Engineer: The target is the archaeal DNA-directed RNA polymerase subunit Rpo5: MTDQKPKIQIKPSEHVLVPKHEIVGEEERRTILERYGIRPDQLPYILSSDPAAKEIGAQPGDIVKVTRRSQTAGVSIYYRYVVEG

The starting binder is an antibody Fv, numbered sequentially along each chain: VH: QVQLEQSGAEVKKPGSSVKVSCKASGPTSIFQFDSWVRQAPGQGLEWMGRINPYNGITNYAQKFQGRVTFTADKSTATSYMELRSLKSEDTAVYYCARNELIGNGLHIVVWGLGTTVTVSS VL: DIVMTQSPLSLPVIPGEPASISCRSSQSLYLSDFGNLLDWYLQKPGQSPQLLIYLASNRASGVPDRFSGSGSGTDFTLTISRVEAEDVGVYYCLQNYDPKGPTFGGGTKLEIK

In silico complex, binder last:
Amino acid sequence: MTDQKPKIQIKPSEHVLVPKHEIVGEEERRTILERYGIRPDQLPYILSSDPAAKEIGAQPGDIVKVTRRSQTAGVSIYYRYVVEG
Amino acid sequence: QVQLEQSGAEVKKPGSSVKVSCKASGPTSIFQFDSWVRQAPGQGLEWMGRINPYNGITNYAQKFQGRVTFTADKSTATSYMELRSLKSEDTAVYYCARNELIGNGLHIVVWGLGTTVTVSS
Amino acid sequence: DIVMTQSPLSLPVIPGEPASISCRSSQSLYLSDFGNLLDWYLQKPGQSPQLLIYLASNRASGVPDRFSGSGSGTDFTLTISRVEAEDVGVYYCLQNYDPKGPTFGGGTKLEIK
Repeated sequence: MTDQKPKIQIKPSEHVLVPKHEIVGEEERRTILERYGIRPDQLPYILSSDPAAKEIGAQPGDIVKVTRRSQTAGVSIYYRYVVEG
Repeated sequence: QVQLEQSGAEVKKPGSSVKVSCKASGPTSIFQFDSWVRQAPGQGLEWMGRINPYNGITNYAQKFQGRVTFTADKSTATSYMELRSLKSEDTAVYYCARNELIGNGLHIVVWGLGTTVTVSS
Repeated sequence: DIVMTQSPLSLPVIPGEPASISCRSSQSLYLSDFGNLLDWYLQKPGQSPQLLIYLASNRASGVPDRFSGSGSGTDFTLTISRVEAEDVGVYYCLQNYDPKGPTFGGGTKLEIK
């Protein structure tokens, strides 16, 4: 006899309250930094060992876009600079 | 839920300067710029410029270049707008406003209540 | 500078009727990866402005769904499907495209007949 009780697994990136993380492409990177006058070292850091960074394969020097959805149809975007760690 | 508290009304003589303060409370980030917008009596909105309070980088509207200075004090979460060589046409309500990054754009989202500056002899 | 032209200057309406406000820019506001960098603000009598619509068509947090934005490039419209008394005030469009800074339209005053 086989038990078929499903296990519920929740990945951090799939949870509704956990922001989406994605690596910023070259054109968006240039535009964000140049248009708003921001150097990469002024961004908040995320370690390359952080679970969210690992999940998307982010490497030191990458910029990660963090998108938070709200129930009021708002969208907030944050950027993190990947550093070794 | 950032909130912006502005300094009180000012009455100034032509040729003088005014310095308006804007204290932010609540969460902040590197992409939350402070804009300054004015509105003369019975007129529309006029963007004066913005400052990034984390790095001090400023962007002034052409009309105000050379007459206005923005500063920020991170220890008090307060931004300042100083307008020099005041003229009667500078009589206006001066708003500070917080820009936020939404959908890859920098948008004005939260507004202070405004500071009335009256320039008269 | 990018010039923003609004029409009409004044818009008297009867509560429950639709309203439509036009905003035209002197150049395209479309930016790849960003969309149409056009925002709408409402300034109610005696109040500070408040954000209604960002990126031409997205409602800001807490804005009723009777407000909608449309258009692209140089031509944009704010539509109120059923005007309520609380909607009175001056509506401003804002171009957010120019790195040198945004510019506001001249405003449209919405009034109850």

Where does it sit?

Analyst: Around target Arg35, Tyr36, Ile38 and Gln42, reaching across to Ile77 and Tyr79. Every structure and binding effect here is a computational prediction, not a measurement.

Engineer: The first round is light-chain p.Tyr97Phe, in CDR-L3, where the tyrosine's backbone hydrogen-bonds to target Arg35. Is that neutral for binding?

Analyst: Yes, it is predicted to be about neutral, so the starting design remains our reference, the best so far. The variant has no reliable pose, leaving its contacts unknown.

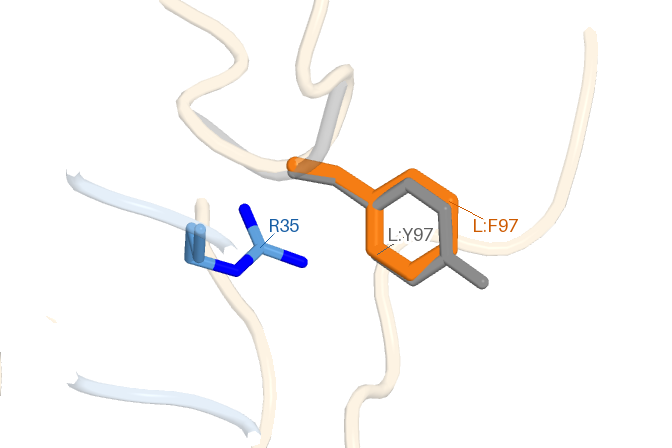
Light-chain p.Tyr97Phe beside target Arg35 in the reference pose, with the old side chain gray, the new one orange and target residues blue. Only one of the repeated predictions is pictured each time, with dashes for its possible hydrogen bonds; only those that persist from model to model count as bonds in the text.

Engineer: Heavy-chain Leu106, in CDR-H3, rests against target Tyr36 and bonds to it through the backbone. Does p.Leu106Arg give the target a stronger partner?

Analyst: No, a weaker one is predicted, and leucine stays. No dependable pose emerges, but a long, charged side chain may suit this aromatic contact poorly.

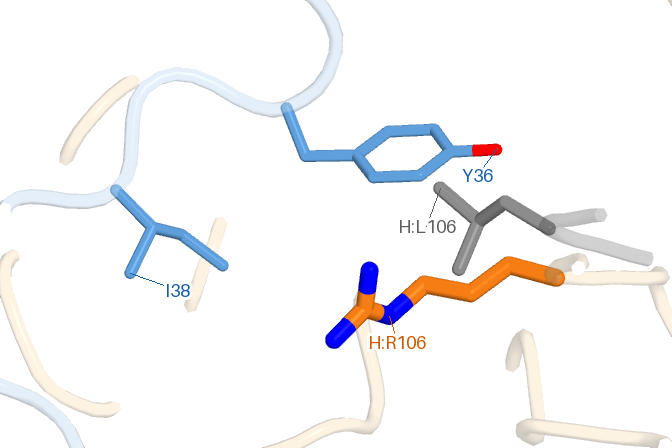
Heavy-chain p.Leu106Arg in the reference pose, with target Tyr36 and Ile38.

Engineer: Heavy-chain Phe33, in CDR-H1, also lies against target Tyr36. Suppose I say p.Phe33His would impair recognition. True?

Analyst: Not true; predicted recognition improves, and this becomes the reference. Histidine keeps the packing and adds a hydrogen bond to the target Tyr36 backbone, which phenylalanine's ring cannot make. The pose shifts: heavy-chain Asn52 and Asn55 bond to the target Gly37 backbone and heavy-chain Ile57 meets target Ile38, while heavy-chain Phe31 leaves target Ile32, Ile38 and Tyr79. The new bonds plausibly outweigh the lost packing.

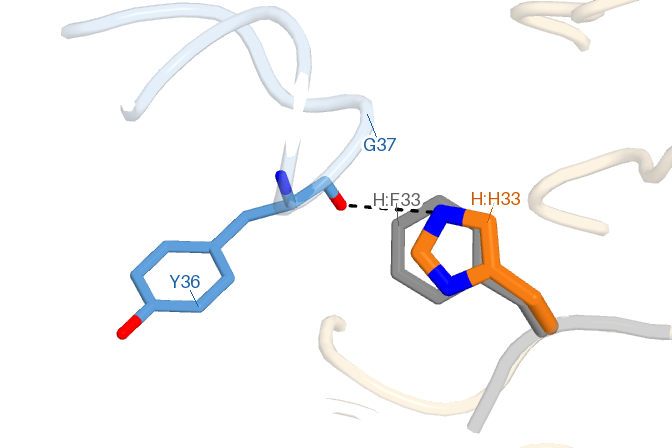
Heavy-chain p.Phe33His in the variant's pose, with target Tyr36 and Gly37.

Engineer: Heavy-chain Leu101, in CDR-H3, now only grazes target Tyr36. Describe how p.Leu101Met binds compared with the reference.

Analyst: It is modelled to bind more weakly and is dropped. Methionine packs against target Tyr36 and Tyr79, but the binder shifts. Despite some other new contacts, heavy-chain Asn52 and Asn104 lose their bonds to target Gly37 and Tyr36, which may be the greater cost.

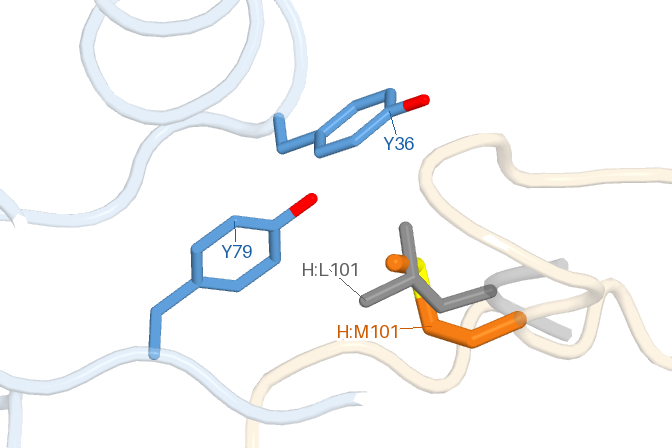
Heavy-chain p.Leu101Met in the variant's pose, with target Tyr36 and Tyr79.

Engineer: Light-chain Tyr97 still has its backbone bond to target Arg35. Will the target be bound less tightly after p.Tyr97Lys?

Analyst: Yes, less tightly by prediction, so tyrosine stays. The backbone bond survives, but light-chain Pro99 comes off target Arg35, and light-chain Asp33 nears the like-charged target Glu28. Since phenylalanine is tolerated, the trouble may be losing the ring or putting a positive charge near arginine.

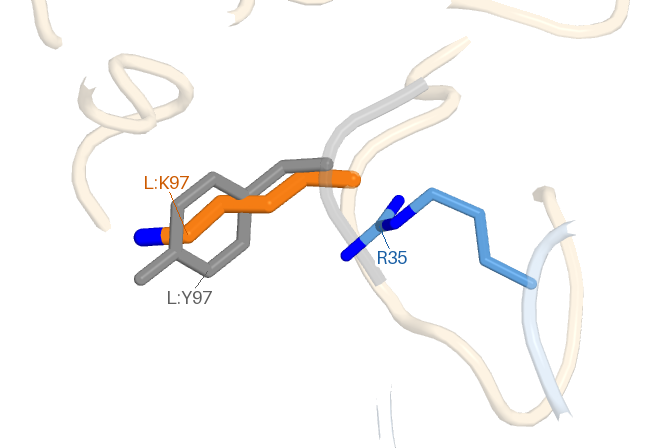
Light-chain p.Tyr97Lys beside target Arg35.

Engineer: Heavy-chain p.Leu106Asp replaces the leucine lying against target Tyr36. Is that a neutral change?

Analyst: No, it is predicted to be highly detrimental and is discarded. The pose is uncertain, though a carboxylate would probably pay heavily for shedding water at a nonpolar contact.

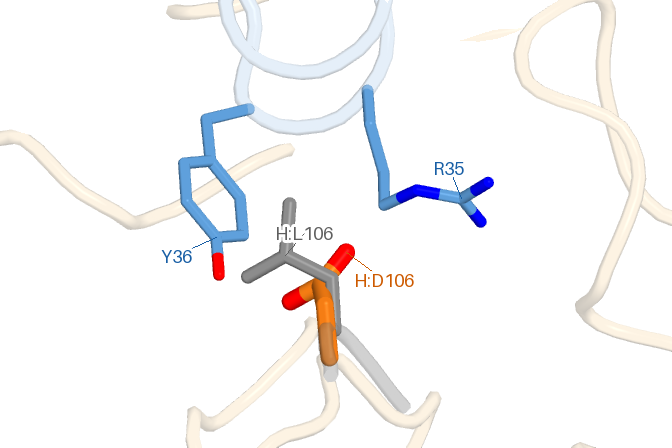
Heavy-chain p.Leu106Asp in the reference pose, with target Arg35 and Tyr36.

Engineer: Heavy-chain Asn55, in CDR-H2, hydrogen-bonds to the target's Gly37 backbone and to Gln42, which it also packs against. Does p.Asn55Tyr make a stronger partner?

Analyst: No, a far weaker one is expected, so asparagine stays. The variant cannot be placed with confidence. A bulky ring probably cannot reproduce the compact amide's bridge between those target residues.

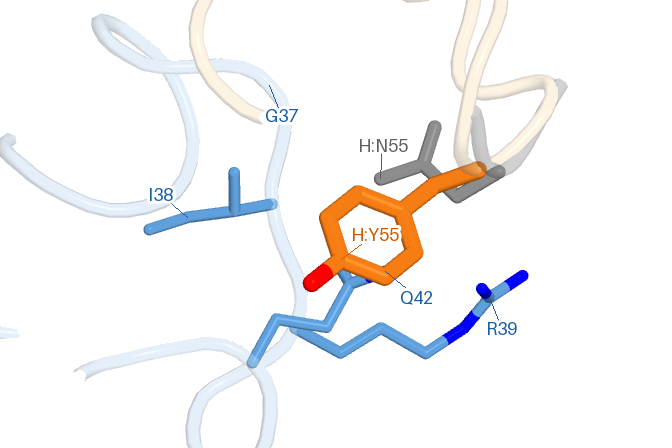
Heavy-chain p.Asn55Tyr in the reference pose, with target Gly37, Ile38, Arg39 and Gln42.

Engineer: Heavy-chain p.Leu106Phe puts a ring where leucine meets target Tyr36. True or false: it would impair recognition.

Analyst: True; predicted recognition is severely impaired, and the reference stands. There is no trustworthy pose, but hydrophobicity alone seems insufficient here. Leucine's size and shape probably matter too.

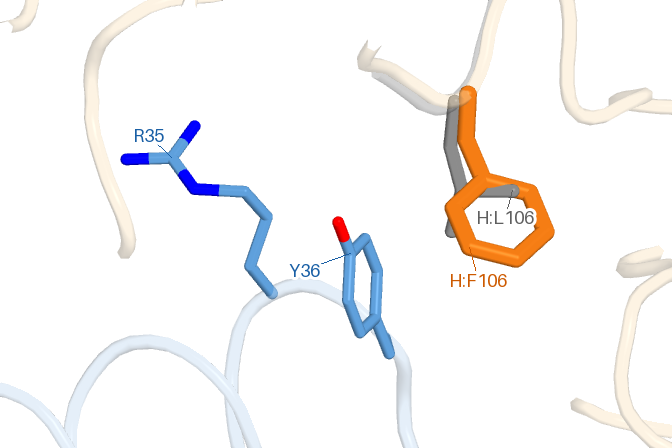
Heavy-chain p.Leu106Phe in the reference pose, with target Arg35 and Tyr36.

Engineer: Heavy-chain Tyr54, in CDR-H2, makes no consistent target contact. How does p.Tyr54Ser bind by comparison?

Analyst: It is predicted to bind more tightly and becomes the reference. Serine hydrogen-bonds to target Gln42, and heavy-chain Phe31 regains target Ile38, though light-chain Pro99 leaves target Thr31. The short side chain apparently puts its hydroxyl where the glutamine can use it.

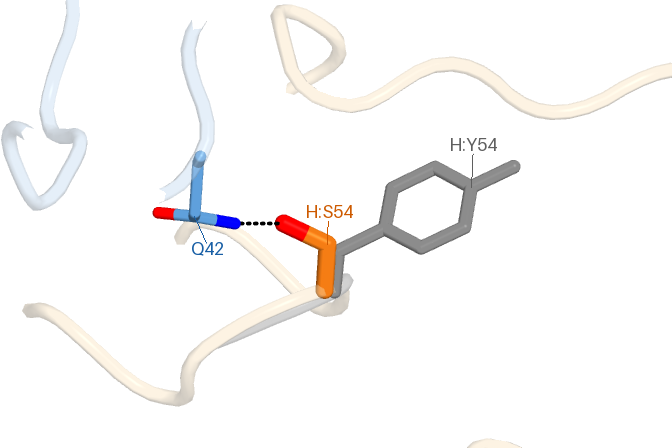
Heavy-chain p.Tyr54Ser beside target Gln42.

Engineer: Light-chain Leu37, in CDR-L1, just brushes target Arg35. Will the target be held less tightly after p.Leu37Val?

Analyst: No, about equally tightly in the prediction, so the reference is unchanged. Valine has no lasting target contact, suggesting that leucine's glancing one contributes little.

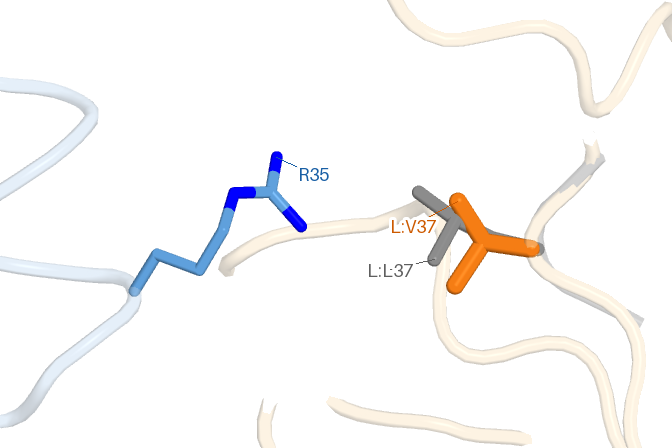
Light-chain p.Leu37Val with target Arg35.

Engineer: Heavy-chain Ile30, in CDR-H1, sits against target Gln42. Is p.Ile30Pro neutral as far as binding goes?

Analyst: No, it is computed to be beneficial and is carried forward. Proline touches the same glutamine, so the contacts don't explain the gain. Its ring might steady the loop in a useful shape.

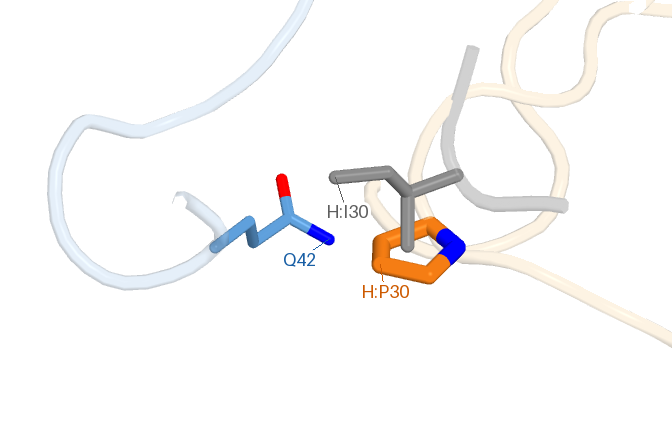
Heavy-chain p.Ile30Pro beside target Gln42.

Engineer: In CDR-L1, light-chain Asp33 now forms a salt bridge with target Lys65, touches target Ile77 and lies near target Glu28. Light-chain Phe34 covers target Ile32, Arg35 and Tyr36. Does p.Asp33Ser + p.Phe34Tyr give a stronger partner?

Analyst: No, a weaker one is predicted, and neither is kept. Serine retains target Ile77 and removes the like-charge pairing, but forfeits the salt bridge. Tyrosine hydrogen-bonds to target Tyr36 but loses Ile32, and heavy-chain Asn104 gains a bond to the target Ile77 backbone. Either replacement could be responsible.

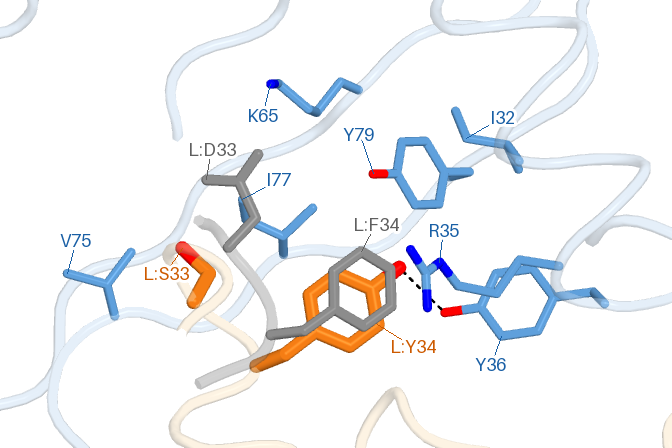
Light-chain p.Asp33Ser + p.Phe34Tyr among target residues including Ile32, Arg35, Tyr36, Lys65 and Ile77.

Engineer: Light-chain p.Leu31Val + p.Asp33Ser changes that same salt-bridging aspartate and a leucine that skims target Arg35. The pair would impair recognition: true?

Analyst: True, recognition is predicted to suffer, so the reference holds. Valine still skims target Arg35, serine still touches target Ile77, and the extra heavy-chain Asn104 bond reappears. Both pairs lose the bridge to target Lys65, making that the likely cause, although p.Asp33Ser is never tested alone.

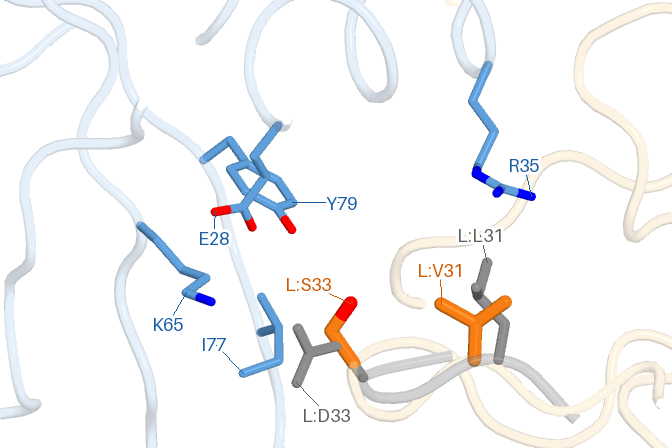
Light-chain p.Leu31Val + p.Asp33Ser with target Glu28, Arg35, Lys65, Ile77 and Tyr79.

Engineer: Light-chain Asn96, in CDR-L3, has only marginal contact with target Arg35. Describe how p.Asn96Ser binds.

Analyst: Far more weakly than the reference, as modelled, and it is dropped. Serine's contact is just as marginal, but the pose moves. Packing increases at target Ile32 and Tyr79, while heavy-chain His33, Asn52 and Ile57 lose contacts with target Gly37 and Ile38. Asparagine may help set the binder's orientation indirectly.

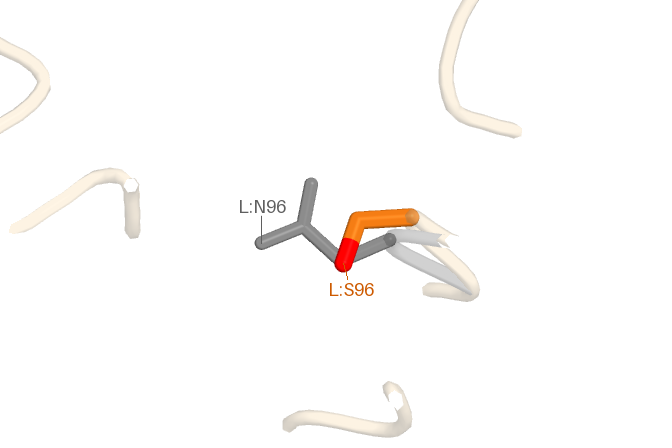
Light-chain p.Asn96Ser in the variant's pose, with no target residue near enough to draw.

Engineer: Take that same light-chain asparagine at the edge of target Arg35. Is p.Asn96Asp neutral?

Analyst: Yes, roughly neutral by prediction, so asparagine remains. Aspartate's backbone bonds to target Arg35, and light-chain Leu31 packs there too, while some packing at target Gln42 and Glu34 goes. Aspartate resembles asparagine in shape and serine doesn't, so shape may count for more than charge.

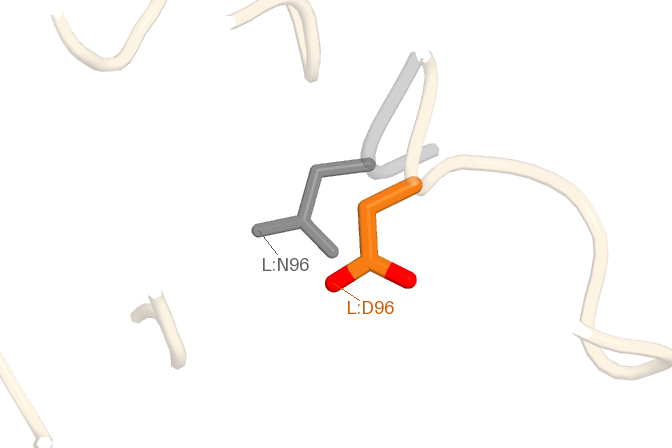
Light-chain p.Asn96Asp, with no target residue within drawing distance.

Engineer: Heavy-chain Leu106 still leans on target Tyr36. Does p.Leu106Asn offer the target a stronger partner?

Analyst: No, the prediction is a weaker one, and leucine is retained. Asparagine makes no stable target contact, and heavy-chain His33 trades its packing from target Gly37 to Tyr36. Together with arginine, aspartate and phenylalanine, this suggests a need for a medium-sized aliphatic side chain.

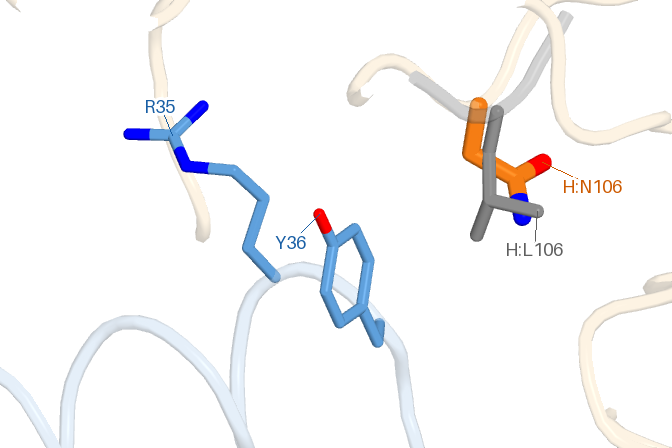
Heavy-chain p.Leu106Asn with target Arg35 and Tyr36.

Engineer: Heavy-chain Gly105, in CDR-H3, has no persistent target contact, and light-chain Leu37 brushes target Arg35. Will binding be less tight after heavy-chain p.Gly105Asp + light-chain p.Leu37Val?

Analyst: No, it is predicted to be tighter, and both enter the reference. Aspartate forms a salt bridge with target Arg35, which valine only grazes. Heavy-chain Arg50 bonds to that arginine's backbone, light-chain Leu31 packs against it, and heavy-chain Asn104 bonds to the target Ile77 backbone. Light-chain Tyr97 loses its bond, and some packing at target Glu34 and Tyr36 goes. Valine alone is neutral in an earlier reference, so the salt bridge is the likelier cause, but a joint effect remains possible.

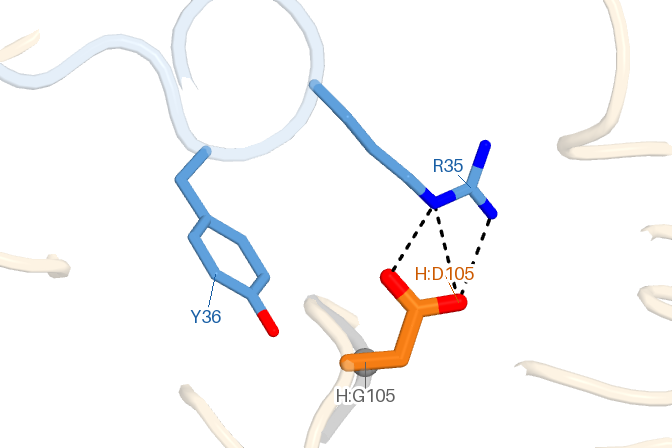
Heavy-chain p.Gly105Asp with target Arg35 and Tyr36.

Engineer: Which design is best overall?

Analyst: The one with heavy-chain p.Ile30Pro + p.Phe33His + p.Tyr54Ser + p.Gly105Asp and light-chain p.Leu37Val. Its predicted binding is far better than the start's, and its interface is modelled with confidence. Its sequence is: VH: QVQLEQSGAEVKKPGSSVKVSCKASGPTSPFQHDSWVRQAPGQGLEWMGRINPSNGITNYAQKFQGRVTFTADKSTATSYMELRSLKSEDTAVYYCARNELIGNDLHIVVWGLGTTVTVSS VL: DIVMTQSPLSLPVIPGEPASISCRSSQSLYLSDFGNVLDWYLQKPGQSPQLLIYLASNRASGVPDRFSGSGSGTDFTLTISRVEAEDVGVYYCLQNYDPKGPTFGGGTKLEIK

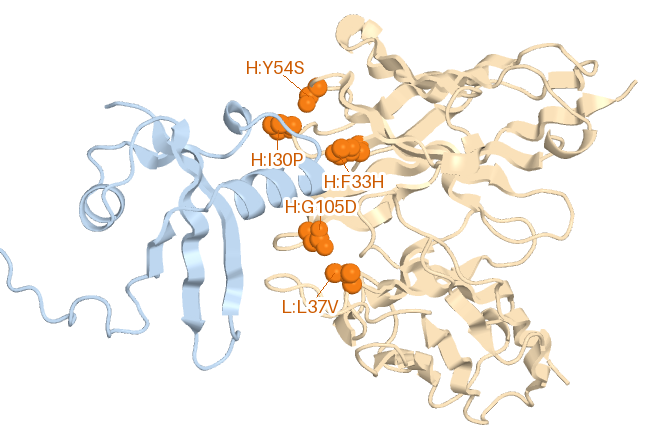
The whole final complex, with the target pale blue, the binder pale orange and side chains that differ from the start as orange spheres.

Engineer: What does this target want from a binder?

Analyst: The predictions favor a grip on the target's helix end, Arg35 and Tyr36, and on the stretch from Gly37 to Gln42. Backbone groups there and the glutamine suit compact hydrogen-bonding side chains: heavy-chain His33, Asn52, Ser54 and Asn55, with Pro30 packing alongside. Nonpolar cover comes from heavy-chain Leu106 and light-chain Phe34 on target Tyr36, and heavy-chain Phe31 and Ile57 on target Ile38. Acidic partners appear favored for target Arg35 and Lys65, at heavy-chain 105 and light-chain 33 respectively, though that evidence comes from paired replacements.

The predictions disfavor charged, polar or aromatic residues at heavy-chain 106, a bulky ring at heavy-chain 55 and lysine at light-chain 97. They also argue against methionine at heavy-chain 101 and serine at light-chain 96, both of which gain packing on target Tyr79 while giving up contacts with the target's Gly37 loop.